Sequential substitutions in a nanobody against a cyclophilin-like domain-containing protein from Pseudomonadota

The starting design was a nanobody (VHH) of 116 residues, with three complementarity-determining loops (CDR1, CDR2 and CDR3) on a conserved framework. Its modelled complex did not settle: the calculation gave no placement on the target that could be trusted, so no contact could be assigned to any of its residues. The structures and binding outcomes described here were all computed, and none was measured. Residues in both chains are numbered sequentially from the first one shown. In each trial the substitutions were made on the best design so far, called the baseline.

Target sequence: MGQAIVIRFEGRAIAAALDDTPDARAFAALLPLTLTLEDYAATEKIADLPSKLPARDAATGHTPSVGDIAYYAPWGNLAIFHKPFRHSPGLVKLGRLTEEGDVARLAKPGSVRVEIAKAP

Starting nanobody sequence: QVQLVESGGGLVQPRGSLRLSCAASGFTIKIYSMSWYRQAPGKEREMVSTIRHNGRKTNYSDSVKGRFTISRDNAKNTVYLHMNSLKPEDTAVYYCNARNLSEDPWGQGTQVTVSS

The two are predicted to dock like this:
């Protein structure tokens, strides 16, 4: 069972679940984090992580779905997808947002400061 | 239609300089990380340099670090590669590209030839 997490921004809290994988566990070990998420490519919000993840599966890559939380190994950034995208080498899925409506809240244009923490 | 058009290549003497341009049309580069690649005859295409969408981070391959500078002008929808201290091993066709563009267009590239 993967780690449940919460992403807090603008007085709101949205729920997410990490996968039960070594990279997802490595990401969870960095929490809590305060990050500024920025728009990228009209498909995702991104922020640099303070340290690199092992990225064991980066060579395999990942095809992102709406709501996926992923790590892009070449730049060392977290990515939260609000649109699907074609298969991407270097991308490692960490988990996903668990509530359908929450993706739209995070997808609003503009940078947003978030706090990410393990769920109680 | 998404297009990337590279220009500015040419024949140059060793230790010379060139500025390459990559003009984008059909999309705005403003929200994309942009990269330069090169391909010499008989070799695989290799990354030369990349610049984050907001311009705050750049990366360079070890072979060009300190000699090449990538920059972007979002208002002109254009990315540049300033190449200094050119060497014969820099001879290649140079291409630009955008990460996560829904199409993955490659242009014709621009030839850089550094005489030996």

Trial 1 combined Y to N at position 32 in CDR1 with R to S at position 99 in CDR3. Neither original residue had an assignable contact, since the baseline had no reliable placement. The pair ranked worse by the calculation, and the starting design remained the baseline. The variant had no dependable placement either, so the contacts offer no explanation.

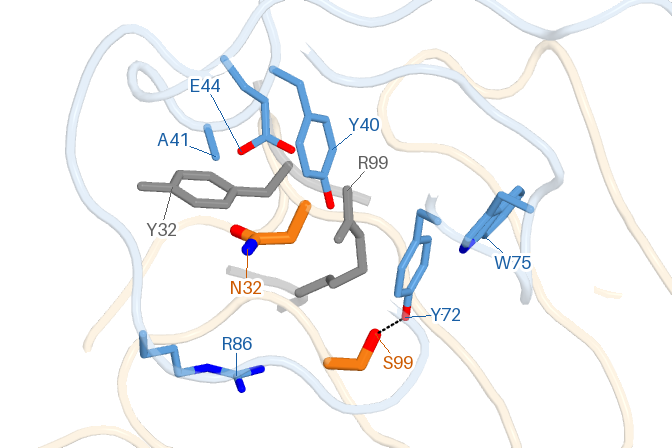
Close-up of Y32N and R99S, with the old side chains in gray, the new ones in orange and target residues including Y40, E44, W75 and R86 in blue. Throughout, dashed lines are the polar contacts of just the one model drawn; the text counts only contacts that most of the models share.

Trial 2 changed L to P at position 101, in the middle of CDR3. The leucine, too, had no contact that could be trusted. The substitution was strongly favored by the calculation, ranking far better, and P101 entered the baseline. The complex now had a defined placement, in which P101 rested against the target's A41, T43 and F85 and shared a backbone-to-backbone hydrogen bond with its R86. Proline is more rigid than leucine, which may have helped the loop hold a shape that fits.

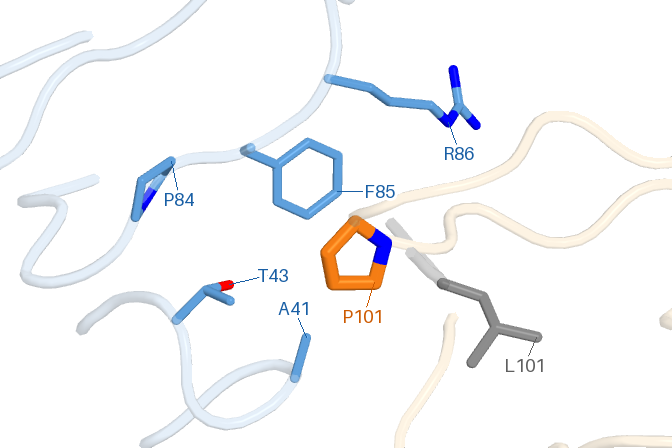
Close-up of L101P, with the target's A41, T43, P84, F85 and R86 drawn.

Trial 3 changed S to E at position 102, the next residue in CDR3. The serine made only marginal contact with the target's R86. The calculation ranked the variant about level with the baseline, which was kept. E102 touched R86 as lightly as the serine had, and the backbone hydrogen bond from the binder's A98 to R86 was lost. A negative charge near an arginine might be expected to help, but here it formed no salt bridge.

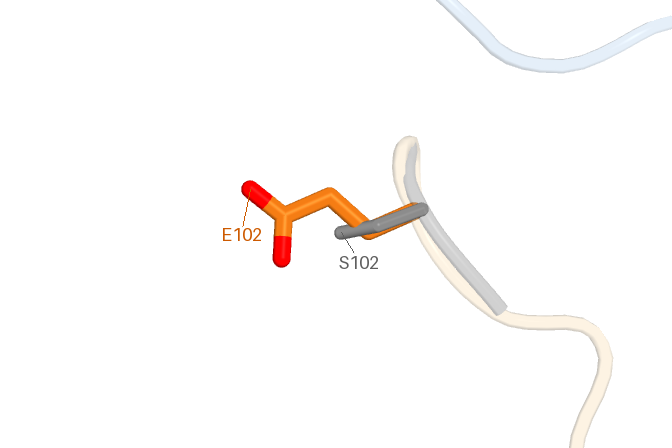
Close-up of S102E, where no target residue is close enough to be drawn.

Trial 4 made three substitutions: I to D at position 31 in CDR1, and P to A at position 101 and D to E at position 104 in CDR3. I31 lay against the target's A41; P101 held the contacts gained in trial 2; D104 formed a salt bridge with the target's R86. The triple variant was far less likely to bind, by the model, and the baseline stood. No reliable placement remained. Losing the proline ring is one plausible cause, but the three changes cannot be separated.

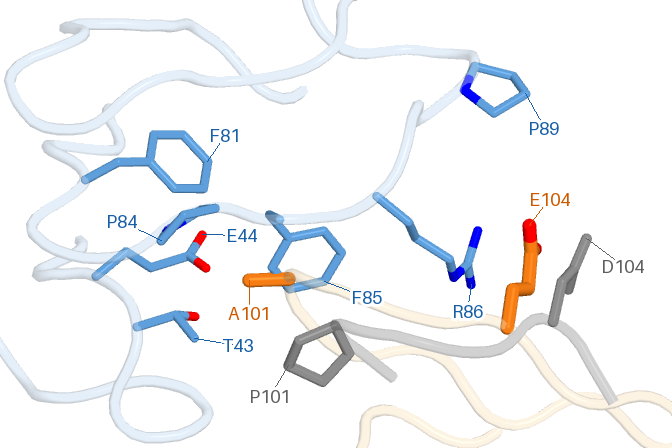
Close-up of P101A and D104E, the variant laid onto the earlier design's pose, with target residues including T43, F85, R86 and P89 drawn.

Trial 5 joined R to G at position 52 and T to S at position 58, both in CDR2, with R to Y at position 99. R52 formed a salt bridge with the target's D48 and lay against its W75, which T58 only grazed. R99 lay against the target's Y40, Y72 and F85, hydrogen-bonded to S88, and made a backbone hydrogen bond to Y40. The modelled interface deteriorated severely, and the baseline was unchanged. The placement was lost. Glycine cannot replace arginine's charge opposite D48, which may have contributed, though the trial does not isolate it.

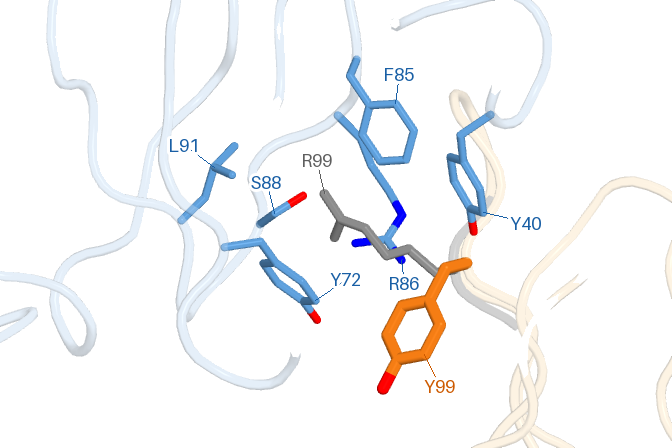
Close-up of R99Y, with target residues including Y40, Y72, F85 and S88 drawn.

Trial 6 tested R to F at position 99 alone, against the same R99 contacts. The phenylalanine was predicted to bind worse, and R99 stayed in the baseline. F99 kept the backbone hydrogen bond to the target's Y40 and lay against Y40, Y72, F85 and S88, but no longer hydrogen-bonded to S88. The likely cost was polarity: the aromatic ring filled the site without replacing that bond.

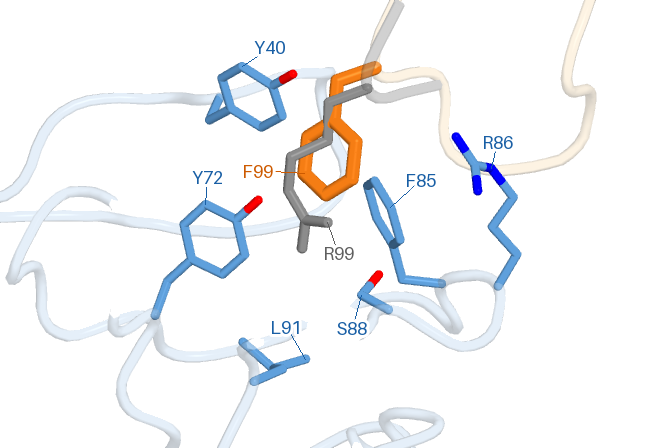
Close-up of R99F, with target residues including Y40, Y72, F85 and S88 drawn.

Trial 7 paired H to R at position 53 in CDR2 with P to V at position 101. H53 lay against the target's Y40, while P101 touched A41, T43 and F85 and bonded to R86 through its backbone. The double variant ranked far worse, and the baseline was retained. The complex again lacked a trustworthy placement. Valine is greasy like proline but has no ring to stiffen the backbone, a possible reason, although H53R may also have done harm.

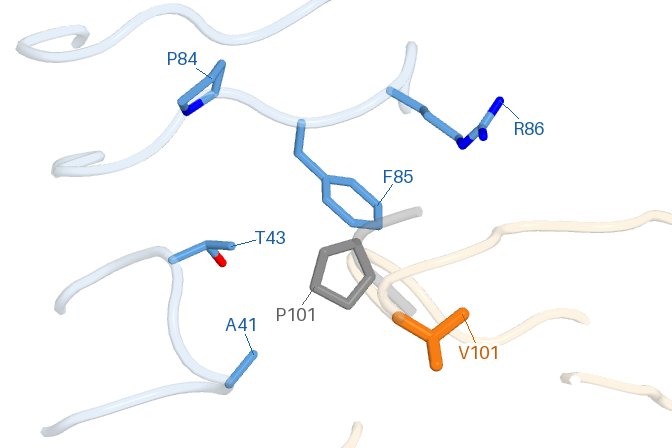
Close-up of P101V, with the target's A41, T43, P84, F85 and R86 drawn.

Trial 8 returned position 101 from P to L and changed D to Y at position 104. The proline had its usual contacts, and D104 formed its salt bridge with the target's R86. This combination was strongly disfavored by the calculation, so the baseline held. No reliable contacts survived. Two losses may have added up, the stiff proline and the negative charge facing R86, but the trial does not apportion them.

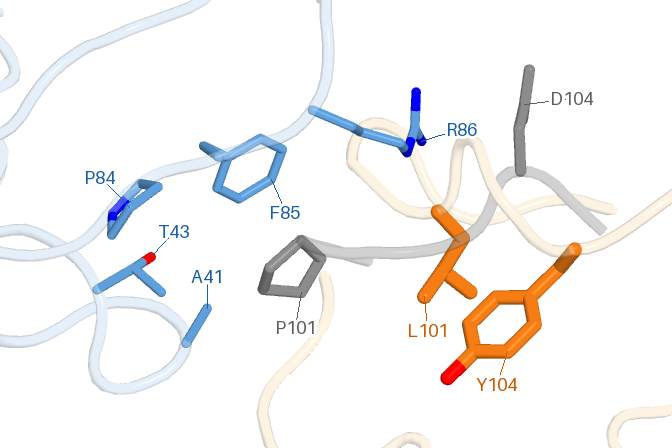
Close-up of P101L and D104Y, the variant laid onto the earlier design's pose, with the target's A41, T43, P84, F85 and R86 drawn.

Trial 9 combined S to A at position 33 in CDR1 with R to L at position 99. S33 lay against the target's Y40 and made a backbone hydrogen bond to it; R99 had the contacts described in trial 5. By the model, the pair was less likely to bind, and it was not carried forward. A33 kept both serine contacts. L99 still touched Y40, Y72 and F85 but lost the hydrogen bond to S88, which leucine's nonpolar side chain cannot make. That loss is the clearest difference in the contacts.

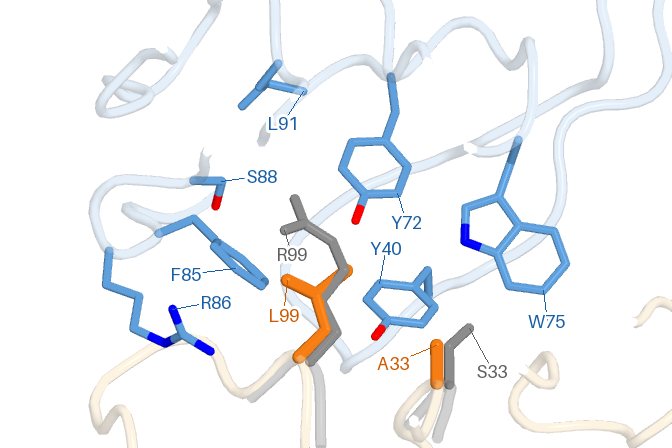
Close-up of S33A and R99L, with target residues including Y40, Y72, F85 and S88 drawn.

Trial 10 placed M at position 99 instead of R, with no other change. The arginine's contacts were again those with the target's Y40, Y72, F85 and S88. Methionine ranked worse, leaving the baseline as it was. M99 kept the backbone hydrogen bond to Y40 and the contact with Y72 and F85, but lost its side-chain contact with Y40 and the bond to S88. As with phenylalanine, a nonpolar side chain probably could not make up for the lost polar contact.

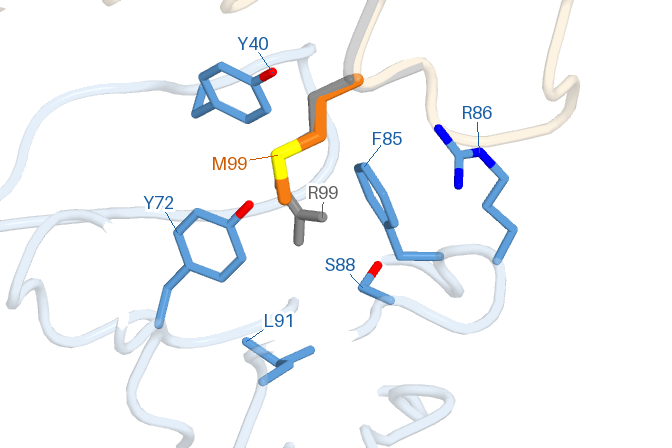
Close-up of R99M, with target residues including Y40, Y72, F85 and S88 drawn.

Trial 11 changed S to G at position 33 and H to P at position 53. Both original side chains lay against the target's Y40, and S33 also bonded to it through its backbone. The pair was favored by the calculation, and G33 and P53 joined the baseline. G33 kept the backbone hydrogen bond, and P53 still lay against Y40. Around them, the binder's M47 reached the target's P74, T50 hydrogen-bonded to W75, and R52 hydrogen-bonded to the backbone of W75, while K57 and N59 left W75. The smaller glycine may have let CDR2 sit closer, but the two changes were not tested apart.

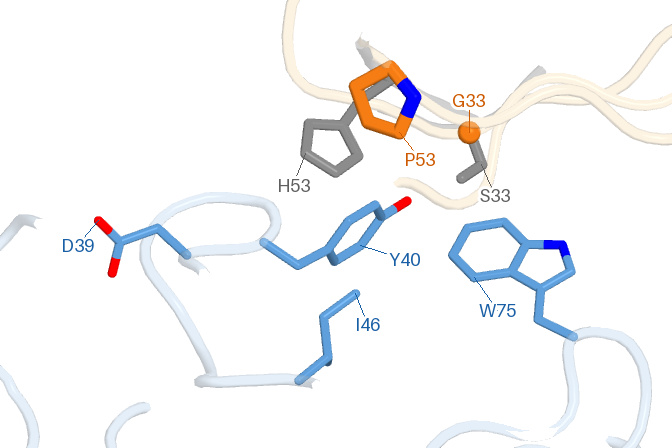
Close-up of S33G and H53P, with the target's D39, Y40, I46 and W75 drawn.

Trial 12 joined R to Y at position 99 with S to E at position 102. In the new baseline R99 also lay against the target's W75, besides its earlier contacts, and S102 still only grazed R86. The modelled interface ranked worse, so the baseline did not change. Y99 touched Y40, Y72, W75, F85 and S88 but no longer hydrogen-bonded to S88, and E102 had no steady contact. The lost bond is the likelier cause, given the other replacements of R99.

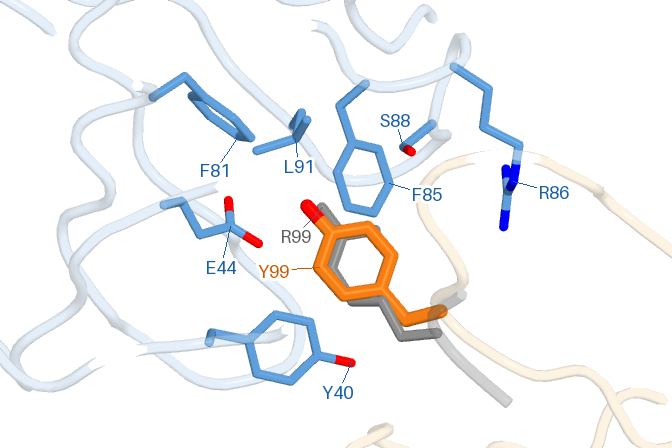
Close-up of R99Y, with target residues including Y40, E44, F85 and S88 drawn.

Trial 13 made R to Y at position 99 on its own, against the same arginine contacts. Tyrosine was disfavored by the calculation, and R99 was kept. Y99 made the same contacts as in trial 12, again without the hydrogen bond to S88. The decline therefore did not depend on E102. Tyrosine's hydroxyl is polar, but in this setting it found no partner on the target.

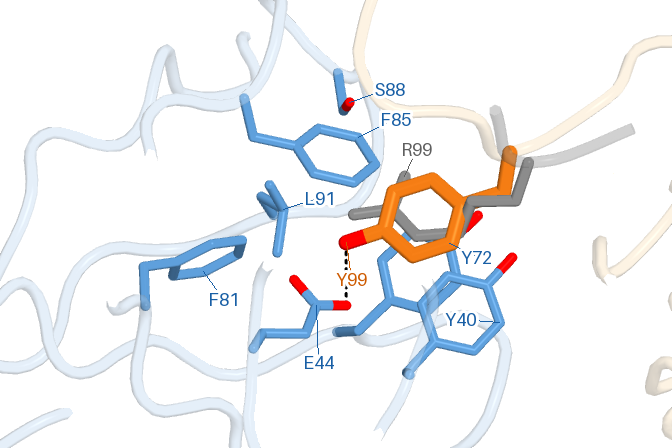
Close-up of R99Y, with target residues including Y40, Y72, F85 and S88 drawn.

Trial 14 repeated R to Y at position 99 and S to E at position 102, and added E to G at position 103. R99 and S102 had the contacts given in trial 12, and E103 made a backbone hydrogen bond to the target's R86. The triple variant was predicted to bind better and became the baseline. Y99 now hydrogen-bonded to the target's E44 and also lay against E44 and L91. E102 and G103 both made backbone hydrogen bonds to R86, and N100 gained a hydrogen bond to it, while D104 lost its salt bridge there. Since trial 12 lacked only E103G, the glycine made the difference in this combination, perhaps because its small size and flexibility let the loop resettle.

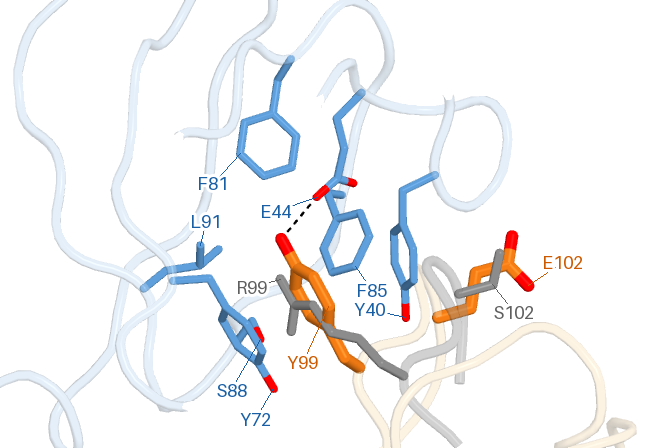
Close-up of R99Y and S102E, with target residues including Y40, E44, F85 and L91 drawn.

Trial 15 changed R to Q at position 52 and P to L at position 105, near the end of CDR3. R52 formed a salt bridge with the target's D48, hydrogen-bonded to the backbone of W75 and lay against that residue; P105 rested against R86 and P89. The double variant ranked far worse, and neither change was kept. Q52 still touched W75 but lost both polar contacts, and L105 had no steady contact. Y99 also lost its bond to E44. Glutamine is neutral, so it could not keep the salt bridge, though the share due to P105L is unknown.

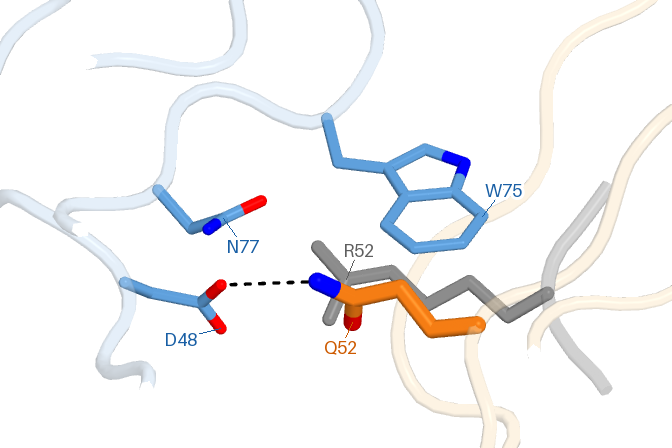
Close-up of R52Q, with the target's D48, W75 and N77 drawn.

Trial 16 changed Y to I at position 99. The tyrosine hydrogen-bonded to the target's E44 and lay against Y40, E44, Y72, W75, F85, S88 and L91, with a backbone hydrogen bond to Y40. The calculation put the two designs about level, and Y99 stayed. I99 kept the backbone bond but, of all those side-chain contacts, only the one with W75. So large a loss with so little effect is not explained by the contacts, and it cautions against reading each one as predicted affinity.

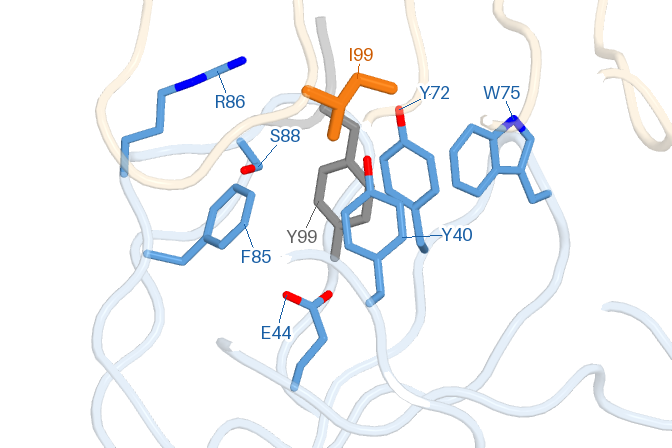
Close-up of Y99I, with target residues including Y40, E44, W75 and F85 drawn.

Trial 17 combined Y to V at position 32 with Y to D at position 99. Y32 lay against the target's A41, and Y99 had the broad contacts just described. The pair was far less likely to bind, by the model, and the baseline stayed in place. No reliable placement remained. Aspartate is small and negatively charged, a poor match for a site that includes the target's E44, which may explain part of the result; Y32V cannot be excluded.

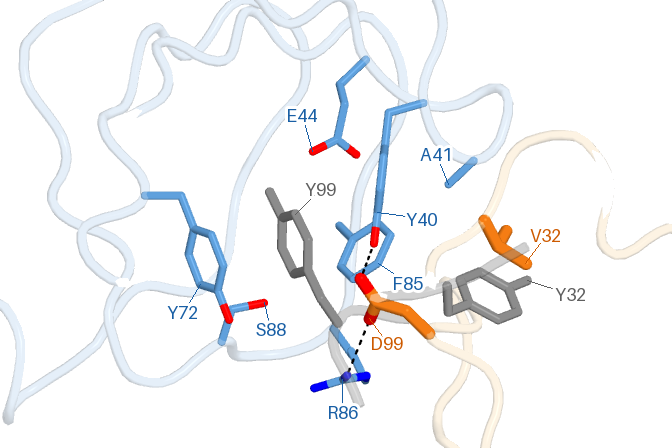
Close-up of Y32V and Y99D, with target residues including Y40, A41, E44 and F85 drawn.

Trial 18 changed I to S at position 31 and R to G at position 56 in CDR2. I31 made only slight contact with the target's Y40, and R56 had no steady contact. The variant ranked better, and both changes were carried forward. S31 touched Y40 as lightly as before, G56 still touched nothing steadily, and Y32 lost its contact with A41. The contacts do not explain the gain.

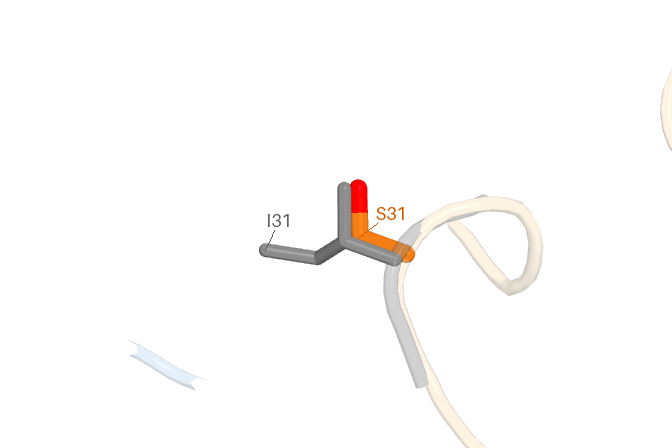
Close-up of I31S, where no target residue is close enough to be drawn.

Trial 19 made S to R at position 31, R to S at position 52 and A to P at position 98, at the start of CDR3. S31 grazed the target's Y40, R52 had its salt bridge with D48 and its contacts with W75, and A98 made a backbone hydrogen bond to R86. The modelled interface deteriorated sharply, and the baseline was left intact. S52 kept only its contact with W75. The binder's K57 formed a new salt bridge with D48, but M47 lost P74 and Y99 lost E44. Serine is too short and uncharged to replace R52, a likely but unisolated cause.

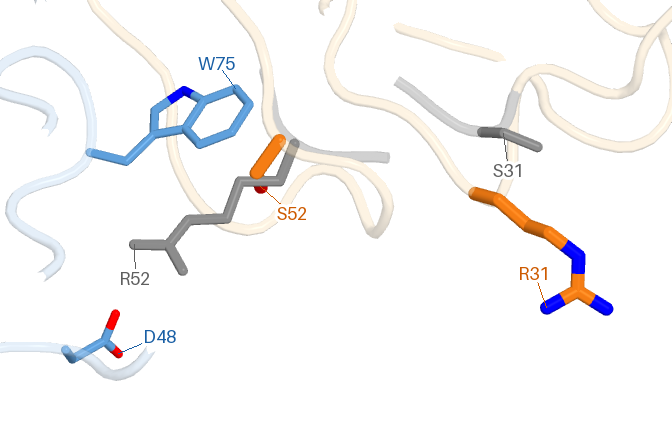
Close-up of S31R and R52S, with the target's D48 and W75 drawn.

The best design overall was therefore the one from trial 18, which ranked far better than the starting design and had a confidently modelled interface. It carries I31S, G33 and P53 from trial 11, R56G, P101, and the Y99, E102 and G103 of trial 14.

Final nanobody sequence: QVQLVESGGGLVQPRGSLRLSCAASGFTIKSYGMSWYRQAPGKEREMVSTIRPNGGKTNYSDSVKGRFTISRDNAKNTVYLHMNSLKPEDTAVYYCNAYNPEGDPWGQGTQVTVSS

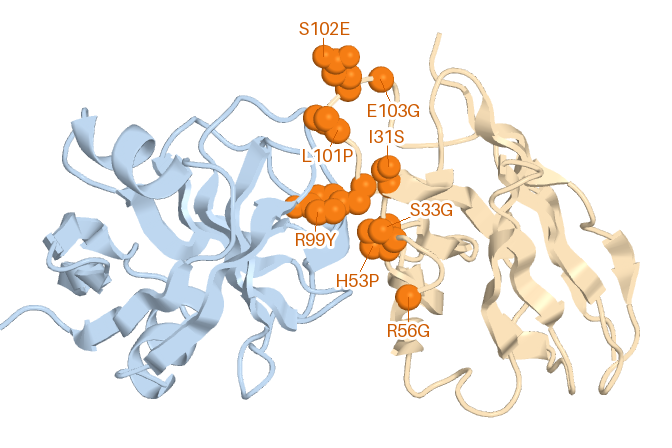
The whole final complex, with the target in pale blue, the binder in pale orange and the side chains that differ from the start as orange spheres.

Taken together, the predictions favor a binder that meets this target mainly through CDR3, with CDR2 in support. Position 101 is the clearest case. Proline there brought the first reliable placement, and every variant with alanine, valine or leucine instead lost it, though always alongside another change. It lies against the target's T43 and F85 and pairs with the backbone of R86, so a compact, rigid residue is favored.

Position 99 depends on its surroundings. While E103 was present, arginine was preferred to phenylalanine, methionine and tyrosine, each tested singly. With G103 and E102 in place, tyrosine was accepted and isoleucine ranked about level with it. Aspartate is best avoided there, with the doubt that it was tried only together with Y32V. Glycine at 103 is favored in that same combination; it was not tested alone.

In CDR2, position 52 calls for a long, positively charged side chain that can reach the target's D48 and W75. Glycine, glutamine and serine all accompanied large predicted losses, but never as single changes. Proline at 53 and glycine at 33 are favored as a pair, and serine at 31 with glycine at 56 likewise, the latter for reasons the contacts do not show. Proline at 105, against the target's R86, is probably worth keeping. Overall, the predictions favor a stiff residue at 101, a flexible one at 103 and a positive charge facing D48, and they warn against judging a substitution by its number of contacts alone.